# Editing a minibinder against an orphan protein from Shewanella

Target: MNEQQMQLTLLARLEPGCLGPDGLSHIAAFCALAQRSVQALAPGVCQWRLEPRLDKTLPELEFSIANRQLSREQADRYLELFDLEIDSLEERFHTKIAQLINQFLARQG

Starting binder: PLSPPELFRRMARGFRSYARAFRHLVRLFRSRSGGSPAGRRRVRERVEAAARFLLEVFTPEEFERLVA

Structure prediction before any mutation:
Amino acid sequence: MNEQQMQLTLLARLEPGCLGPDGLSHIAAFCALAQRSVQALAPGVCQWRLEPRLDKTLPELEFSIANRQLSREQADRYLELFDLEIDSLEERFHTKIAQLINQFLARQG
Amino acid sequence: PLSPPELFRRMARGFRSYARAFRHLVRLFRSRSGGSPAGRRRVRERVEAAARFLLEVFTPEEFERLVA
């Protein structure tokens, strides 16, 4: 048993279209890079996983502890124990992703 | 959702697992505390609240595996 099993895992799915018309060809690599960058958000408490959103029936954000899925309300209650709030954390996440998307788009040209 | 008496009974049955979960949670919450007497009480309260939350989410058997 280790402290990582107690972390709240946030699985975020990103739409390929956020990377432009060629987004599908880049989204997997972008998610891998972005996943490393966002781990600084609530380190030790949260584990971020990013993947492409290729199936529209899947939610953009899911929460779990040790592979047991939690509702957003349950995730928020857990985060409260660490003086964190899910809405604020999600806002910080989206701000960081937007920055990384802008960097990606600037490199293309 | 578990009633408070049932949650207490589950915690008592899993005392060994509860102690292990406490050790891991204590380590996690100490990094966010200043080490004062008030901070140490807050760590204990937060650890107990976290353990209670996990017992509401996981079955006792799952909880034991989680903290083994």

All structures and binding effects described here are computed predictions, not measurements.

## V to S at position 57

Binder V57, in helix 2, lightly brushes target R68, L70 and Q74. Is serine bad news for binding?

Result: Yes, predicted binding suffers, so the starting design remains the baseline, the best design so far. The variant cannot be placed reliably on the target. This site may prefer a nonpolar side chain.

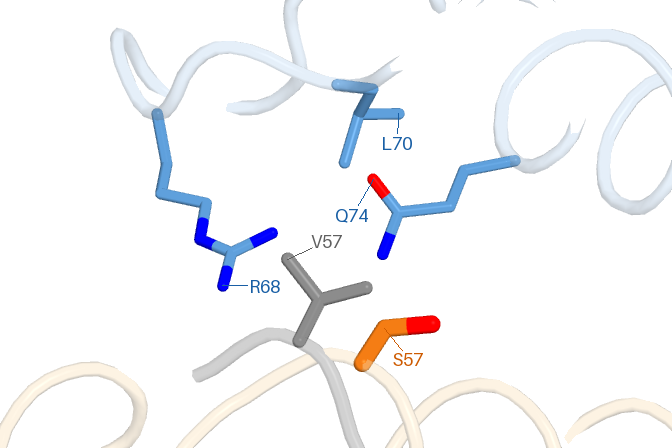
V to S at position 57, with the old side chain gray, the new one orange, and target R68, L70 and Q74 blue. Only one of the repeated predictions is pictured each time, with dashes for its possible hydrogen bonds; the text counts only contacts that most of the models share.

## R to L at position 46

Binder R46, in helix 2, rests against target L81, hydrogen-bonds to its backbone and forms a salt bridge with target D83. Which bin fits leucine: stronger binder, weaker binder or no change?

Result: Essentially no predicted change, and the baseline stays. Leucine keeps only the packing, suggesting that the polar links are dispensable in this design.

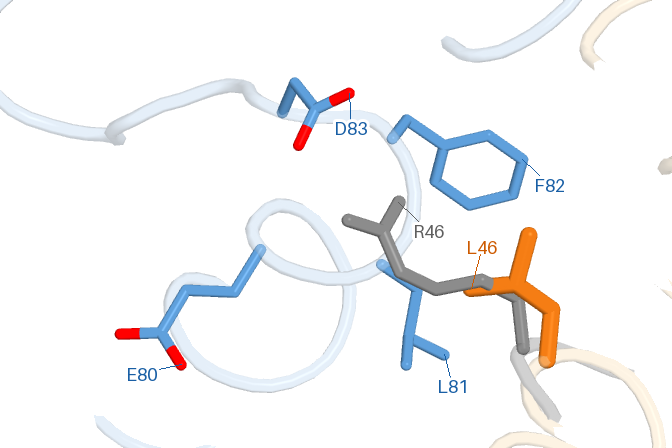
R to L at position 46, beside target E80, L81, F82 and D83.

## R to Y at position 42

Binder R42, in helix 2, makes no consistent target contact. Does binding get worse or better with tyrosine?

Result: Most likely neither, by prediction, so R42 stays. Tyrosine only grazes target L81 and D83, probably too lightly to matter.

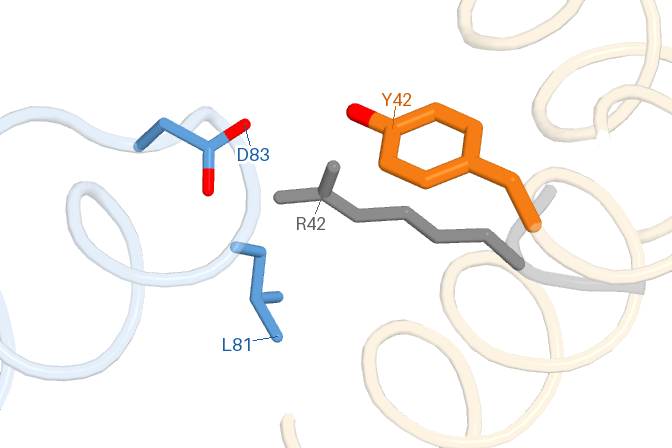
R to Y at position 42, near target L81 and D83.

## R to H at position 32

Binder R32, in helix 1, lies against target F82 and hydrogen-bonds to its backbone. Is the histidine variant worse at binding than the baseline?

Result: No, it is predicted to be better and becomes the baseline. Histidine keeps both interactions and adds packing with target V45 and L84. Its compact ring may fit this nonpolar patch better. Elsewhere, binder L66 and V67 gain backbone hydrogen bonds to target N2.

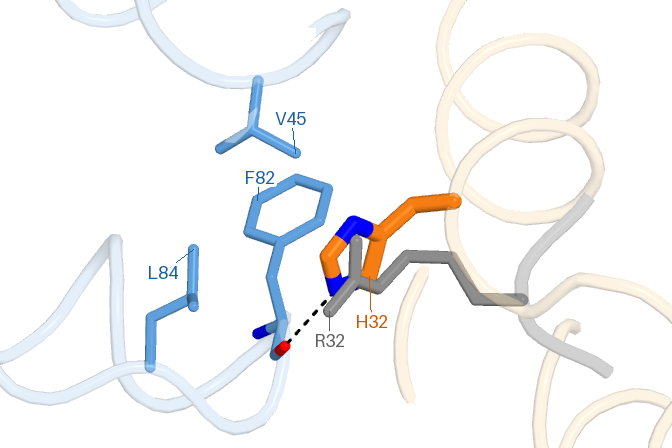
R to H at position 32, with target V45, F82 and L84.

## L to F at position 25, F to L at position 53

Binder L25, in helix 1, touches target M6. Binder F53, in helix 2, sits against target L70, Q74, R77 and Y78. Is this pair of edits bad news?

Result: Yes, modelled binding suffers, and neither edit is kept. F25 still meets target M6, while L53 loses target L70. Leucine may cover this broad patch less well, though either edit could be responsible.

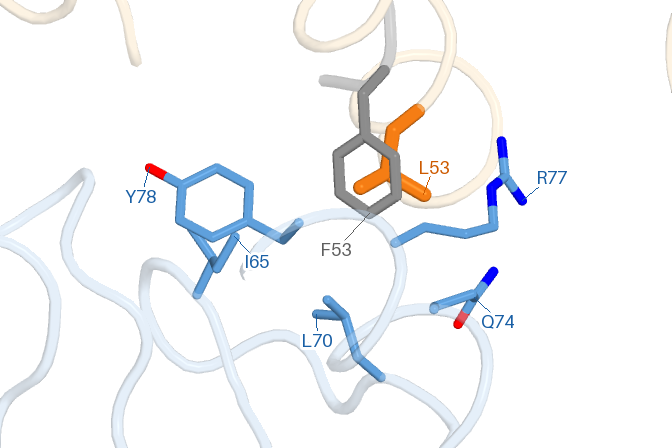
F to L at position 53, with target I65, L70, Q74, R77 and Y78.

## L to R at position 28, S to Y at position 33

In binder helix 1, L28 touches target F82, while S33 has no regular partner. Where does this variant belong: stronger, weaker or unchanged?

Result: A stronger predicted binder, and both edits join the baseline. R28 keeps the packing and hydrogen-bonds to the backbone of target G44. Y33 lies against target F82 and D83, hydrogen-bonding to D83 and the L81 backbone. Binder R42 also gains a salt bridge with target D83. Combining packing with hydrogen bonds probably helps, but neither edit can be credited alone.

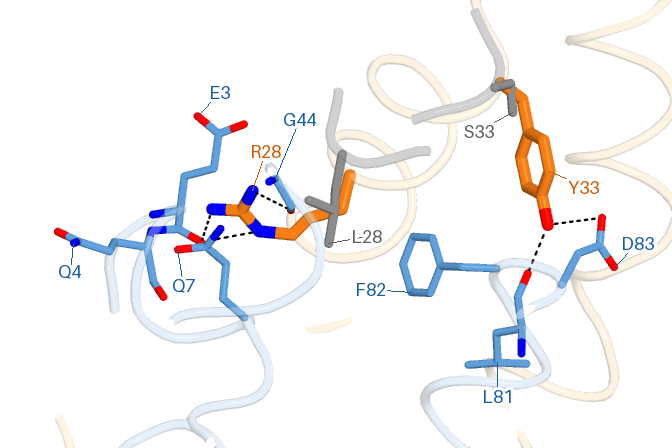
L to R at position 28 and S to Y at position 33, with target residues including G44, L81, F82 and D83.

## H to R at position 24, V to D at position 57

Binder H24, in helix 1, touches target M1, E3 and M6. Binder V57 now meets target Q74, and its backbone hydrogen-bonds to target R68. Does binding get worse or better?

Result: Far worse, by prediction, with no dependable bound arrangement. Both edits are dropped. Aspartate, like serine, may be too polar for position 57, although R24 could contribute.

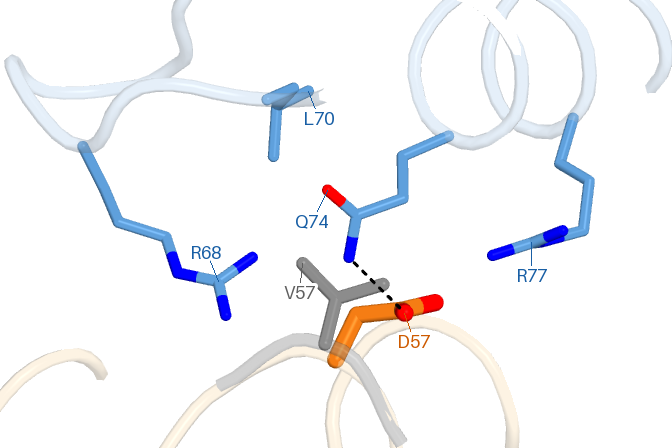
V to D at position 57, with target R68, L70, Q74 and R77.

## H to R at position 32

Binder H32 touches target V45 and F82 and hydrogen-bonds to the latter's backbone. Does restoring arginine make binding worse than the baseline's?

Result: Yes, predicted binding is far worse, so H32 stays. Arginine trades those contacts for a salt bridge with target D83, and binder Y33 loses its packing. The longer side chain may disrupt the fit of both positions.

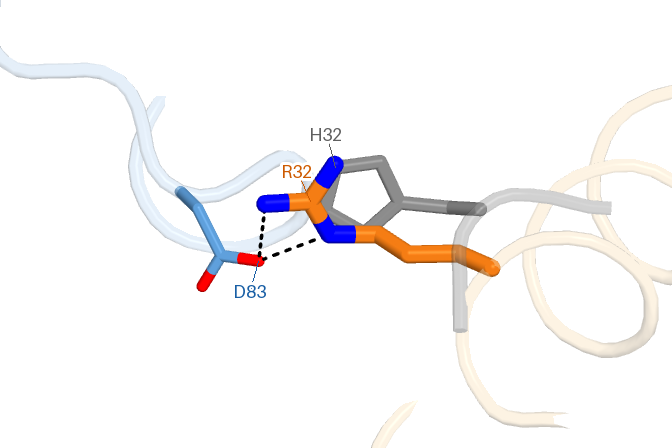
H to R at position 32 near target D83, with the old binder overlaid on the new pose.

## R to K at position 46, F to Y at position 58

Binder R46 engages target L81 and D83, while F58, in a binder loop, rests on target I65 and R68. Are these edits bad news?

Result: Yes, computed binding suffers greatly, and neither is kept. Lysine's hydrogen bond goes to the backbone of target E80 instead of L81, while tyrosine keeps the same partners. These small shifts do not explain the large loss.

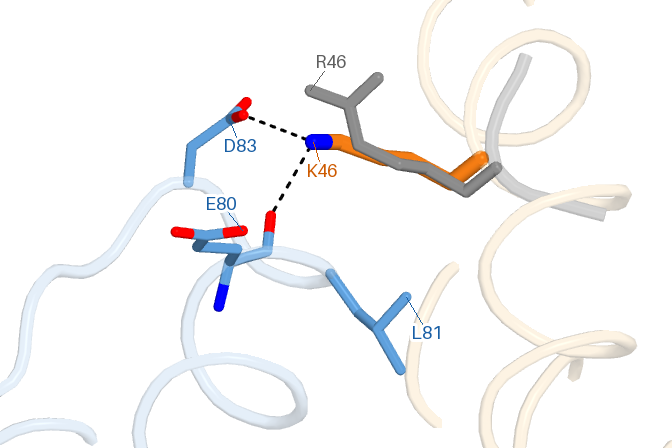
R to K at position 46, with target E80, L81 and D83.

## R to V at position 42

Binder R42 now forms a salt bridge with target D83. Which bin fits valine: stronger, weaker or no change?

Result: A much weaker predicted binder, so R42 stays. Valine makes no lasting target contact. Losing the bridge may contribute, since the tolerated tyrosine edit comes before that bridge forms, but valine's poor fit in helices could also matter.

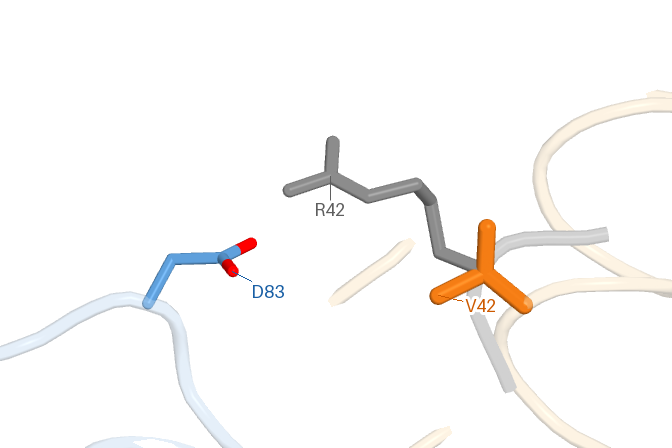
R to V at position 42, with target D83.

## A to S at position 50

Binder A50, in helix 2, just reaches target L81. Does serine make binding worse or better?

Result: Much worse, according to the prediction, and A50 stays. Serine makes similarly light contact, while binder L25 loses target Y78. The contacts explain little, though a hydroxyl may be costly in nonpolar surroundings.

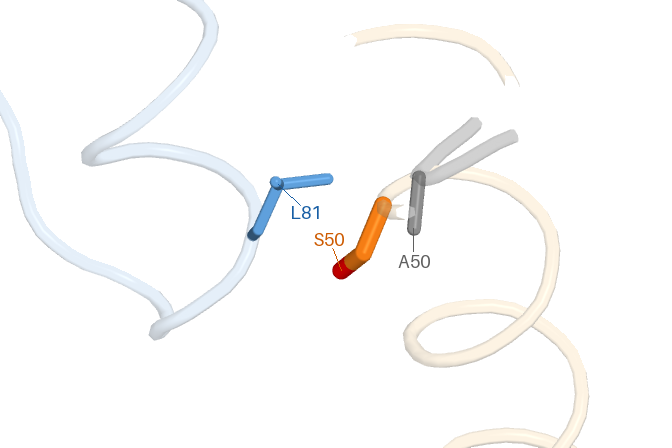
A to S at position 50, beside target L81.

## F to R at position 58

Binder F58 lies against target I65 and R68. Is the arginine variant worse at binding than the baseline?

Result: Yes, it is predicted to be far worse and is discarded. No reliable complex emerges. Replacing a nonpolar ring with a positive charge beside target R68 plausibly costs packing and adds repulsion.

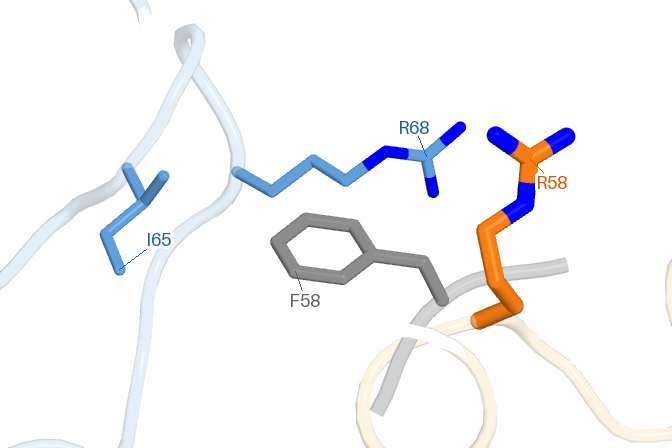
F to R at position 58, with target I65 and R68.

## F to E at position 53, V to Y at position 57

Binder F53 covers target I65, R77 and Y78, while binder V57 contacts target R68 and Q74. Is this pair bad news?

Result: Yes, predicted binding falls sharply, and the baseline stands. The variant's placement is uncertain. Glutamate may bury a charge and tyrosine may crowd the site, but their effects cannot be separated.

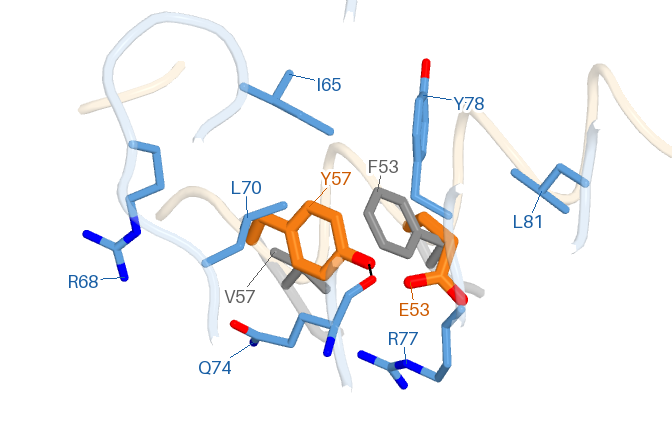
F to E at position 53 and V to Y at position 57, with target residues including I65, R68, Q74, R77 and Y78.

## R to E at position 28, A to R at position 49

Binder R28 contacts target F82 and the G44 backbone. Binder A49, in helix 2, skims target L81. Is this variant stronger, weaker or unchanged?

Result: Far weaker in the model, so neither edit is kept. R49 gains packing with target L81, but E28 loses steady contact, and binder Y33 loses its packing and backbone bond. Glutamate cannot donate arginine's hydrogen bond, which may explain part of the decline.

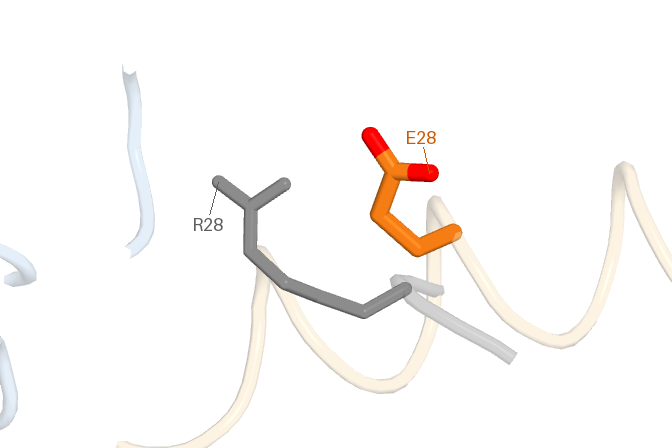
R to E at position 28, with the old binder overlaid on the new pose and no target residue close enough to draw.

## R to M at position 46

Binder R46 touches target L81, bonds to its backbone and pairs with target D83. Does methionine make binding worse or better?

Result: Predicted binding is far worse, with no trustworthy placement, so R46 stays. Leucine's neutral result in the starting design suggests that any need for arginine depends on the surrounding residues.

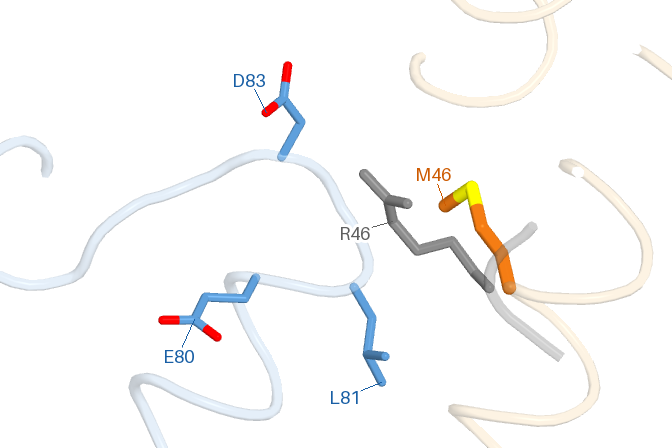
R to M at position 46, with target E80, L81 and D83.

## F to L at position 29

Binder F29, in helix 1, presses against target L81 and F82. Is the leucine variant worse at binding than the baseline?

Result: No, it is predicted to be far better and becomes the baseline. Leucine keeps both partners and may fit more comfortably, though the contacts do not explain the gain. Binder R42 and R46 lose their salt bridges with target D83, so those appear nonessential here.

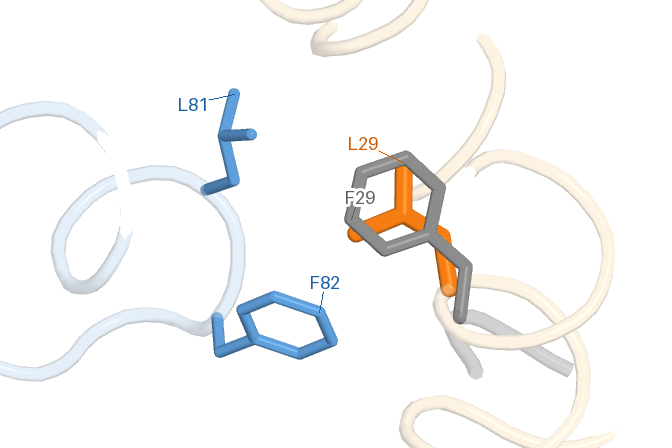
F to L at position 29, with target L81 and F82.

## What this target wants from a binder

The best design carries L to R at position 28, F to L at 29, R to H at 32 and S to Y at 33. Its predicted binding is far better than the starting design's.

Final binder: PLSPPELFRRMARGFRSYARAFRHLVRRLRSHYGGSPAGRRRVRERVEAAARFLLEVFTPEEFERLVA

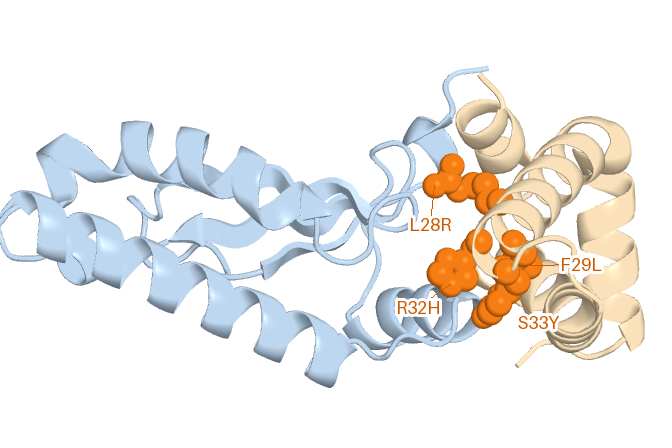
The final complex, with the target pale blue, the binder pale orange and the edited side chains as orange spheres.

The predictions favor close packing around target L81 and F82, supported by hydrogen bonds to the target's backbone. On the binder, that means leucine at 29, compact histidine at 32, and arginine at 28 together with tyrosine at 33, with small A50 and hydrogen-bonding R46 retained. Against target I65, R68, Q74, R77 and Y78, they favor aromatic rings at binder positions 53 and 58 and nonpolar valine at 57.

They disfavor polar replacements at binder positions 50 and 57, arginine at 32 or 58, valine at 42 and methionine at 46. A salt bridge to target D83 appears to be no substitute for a good fit.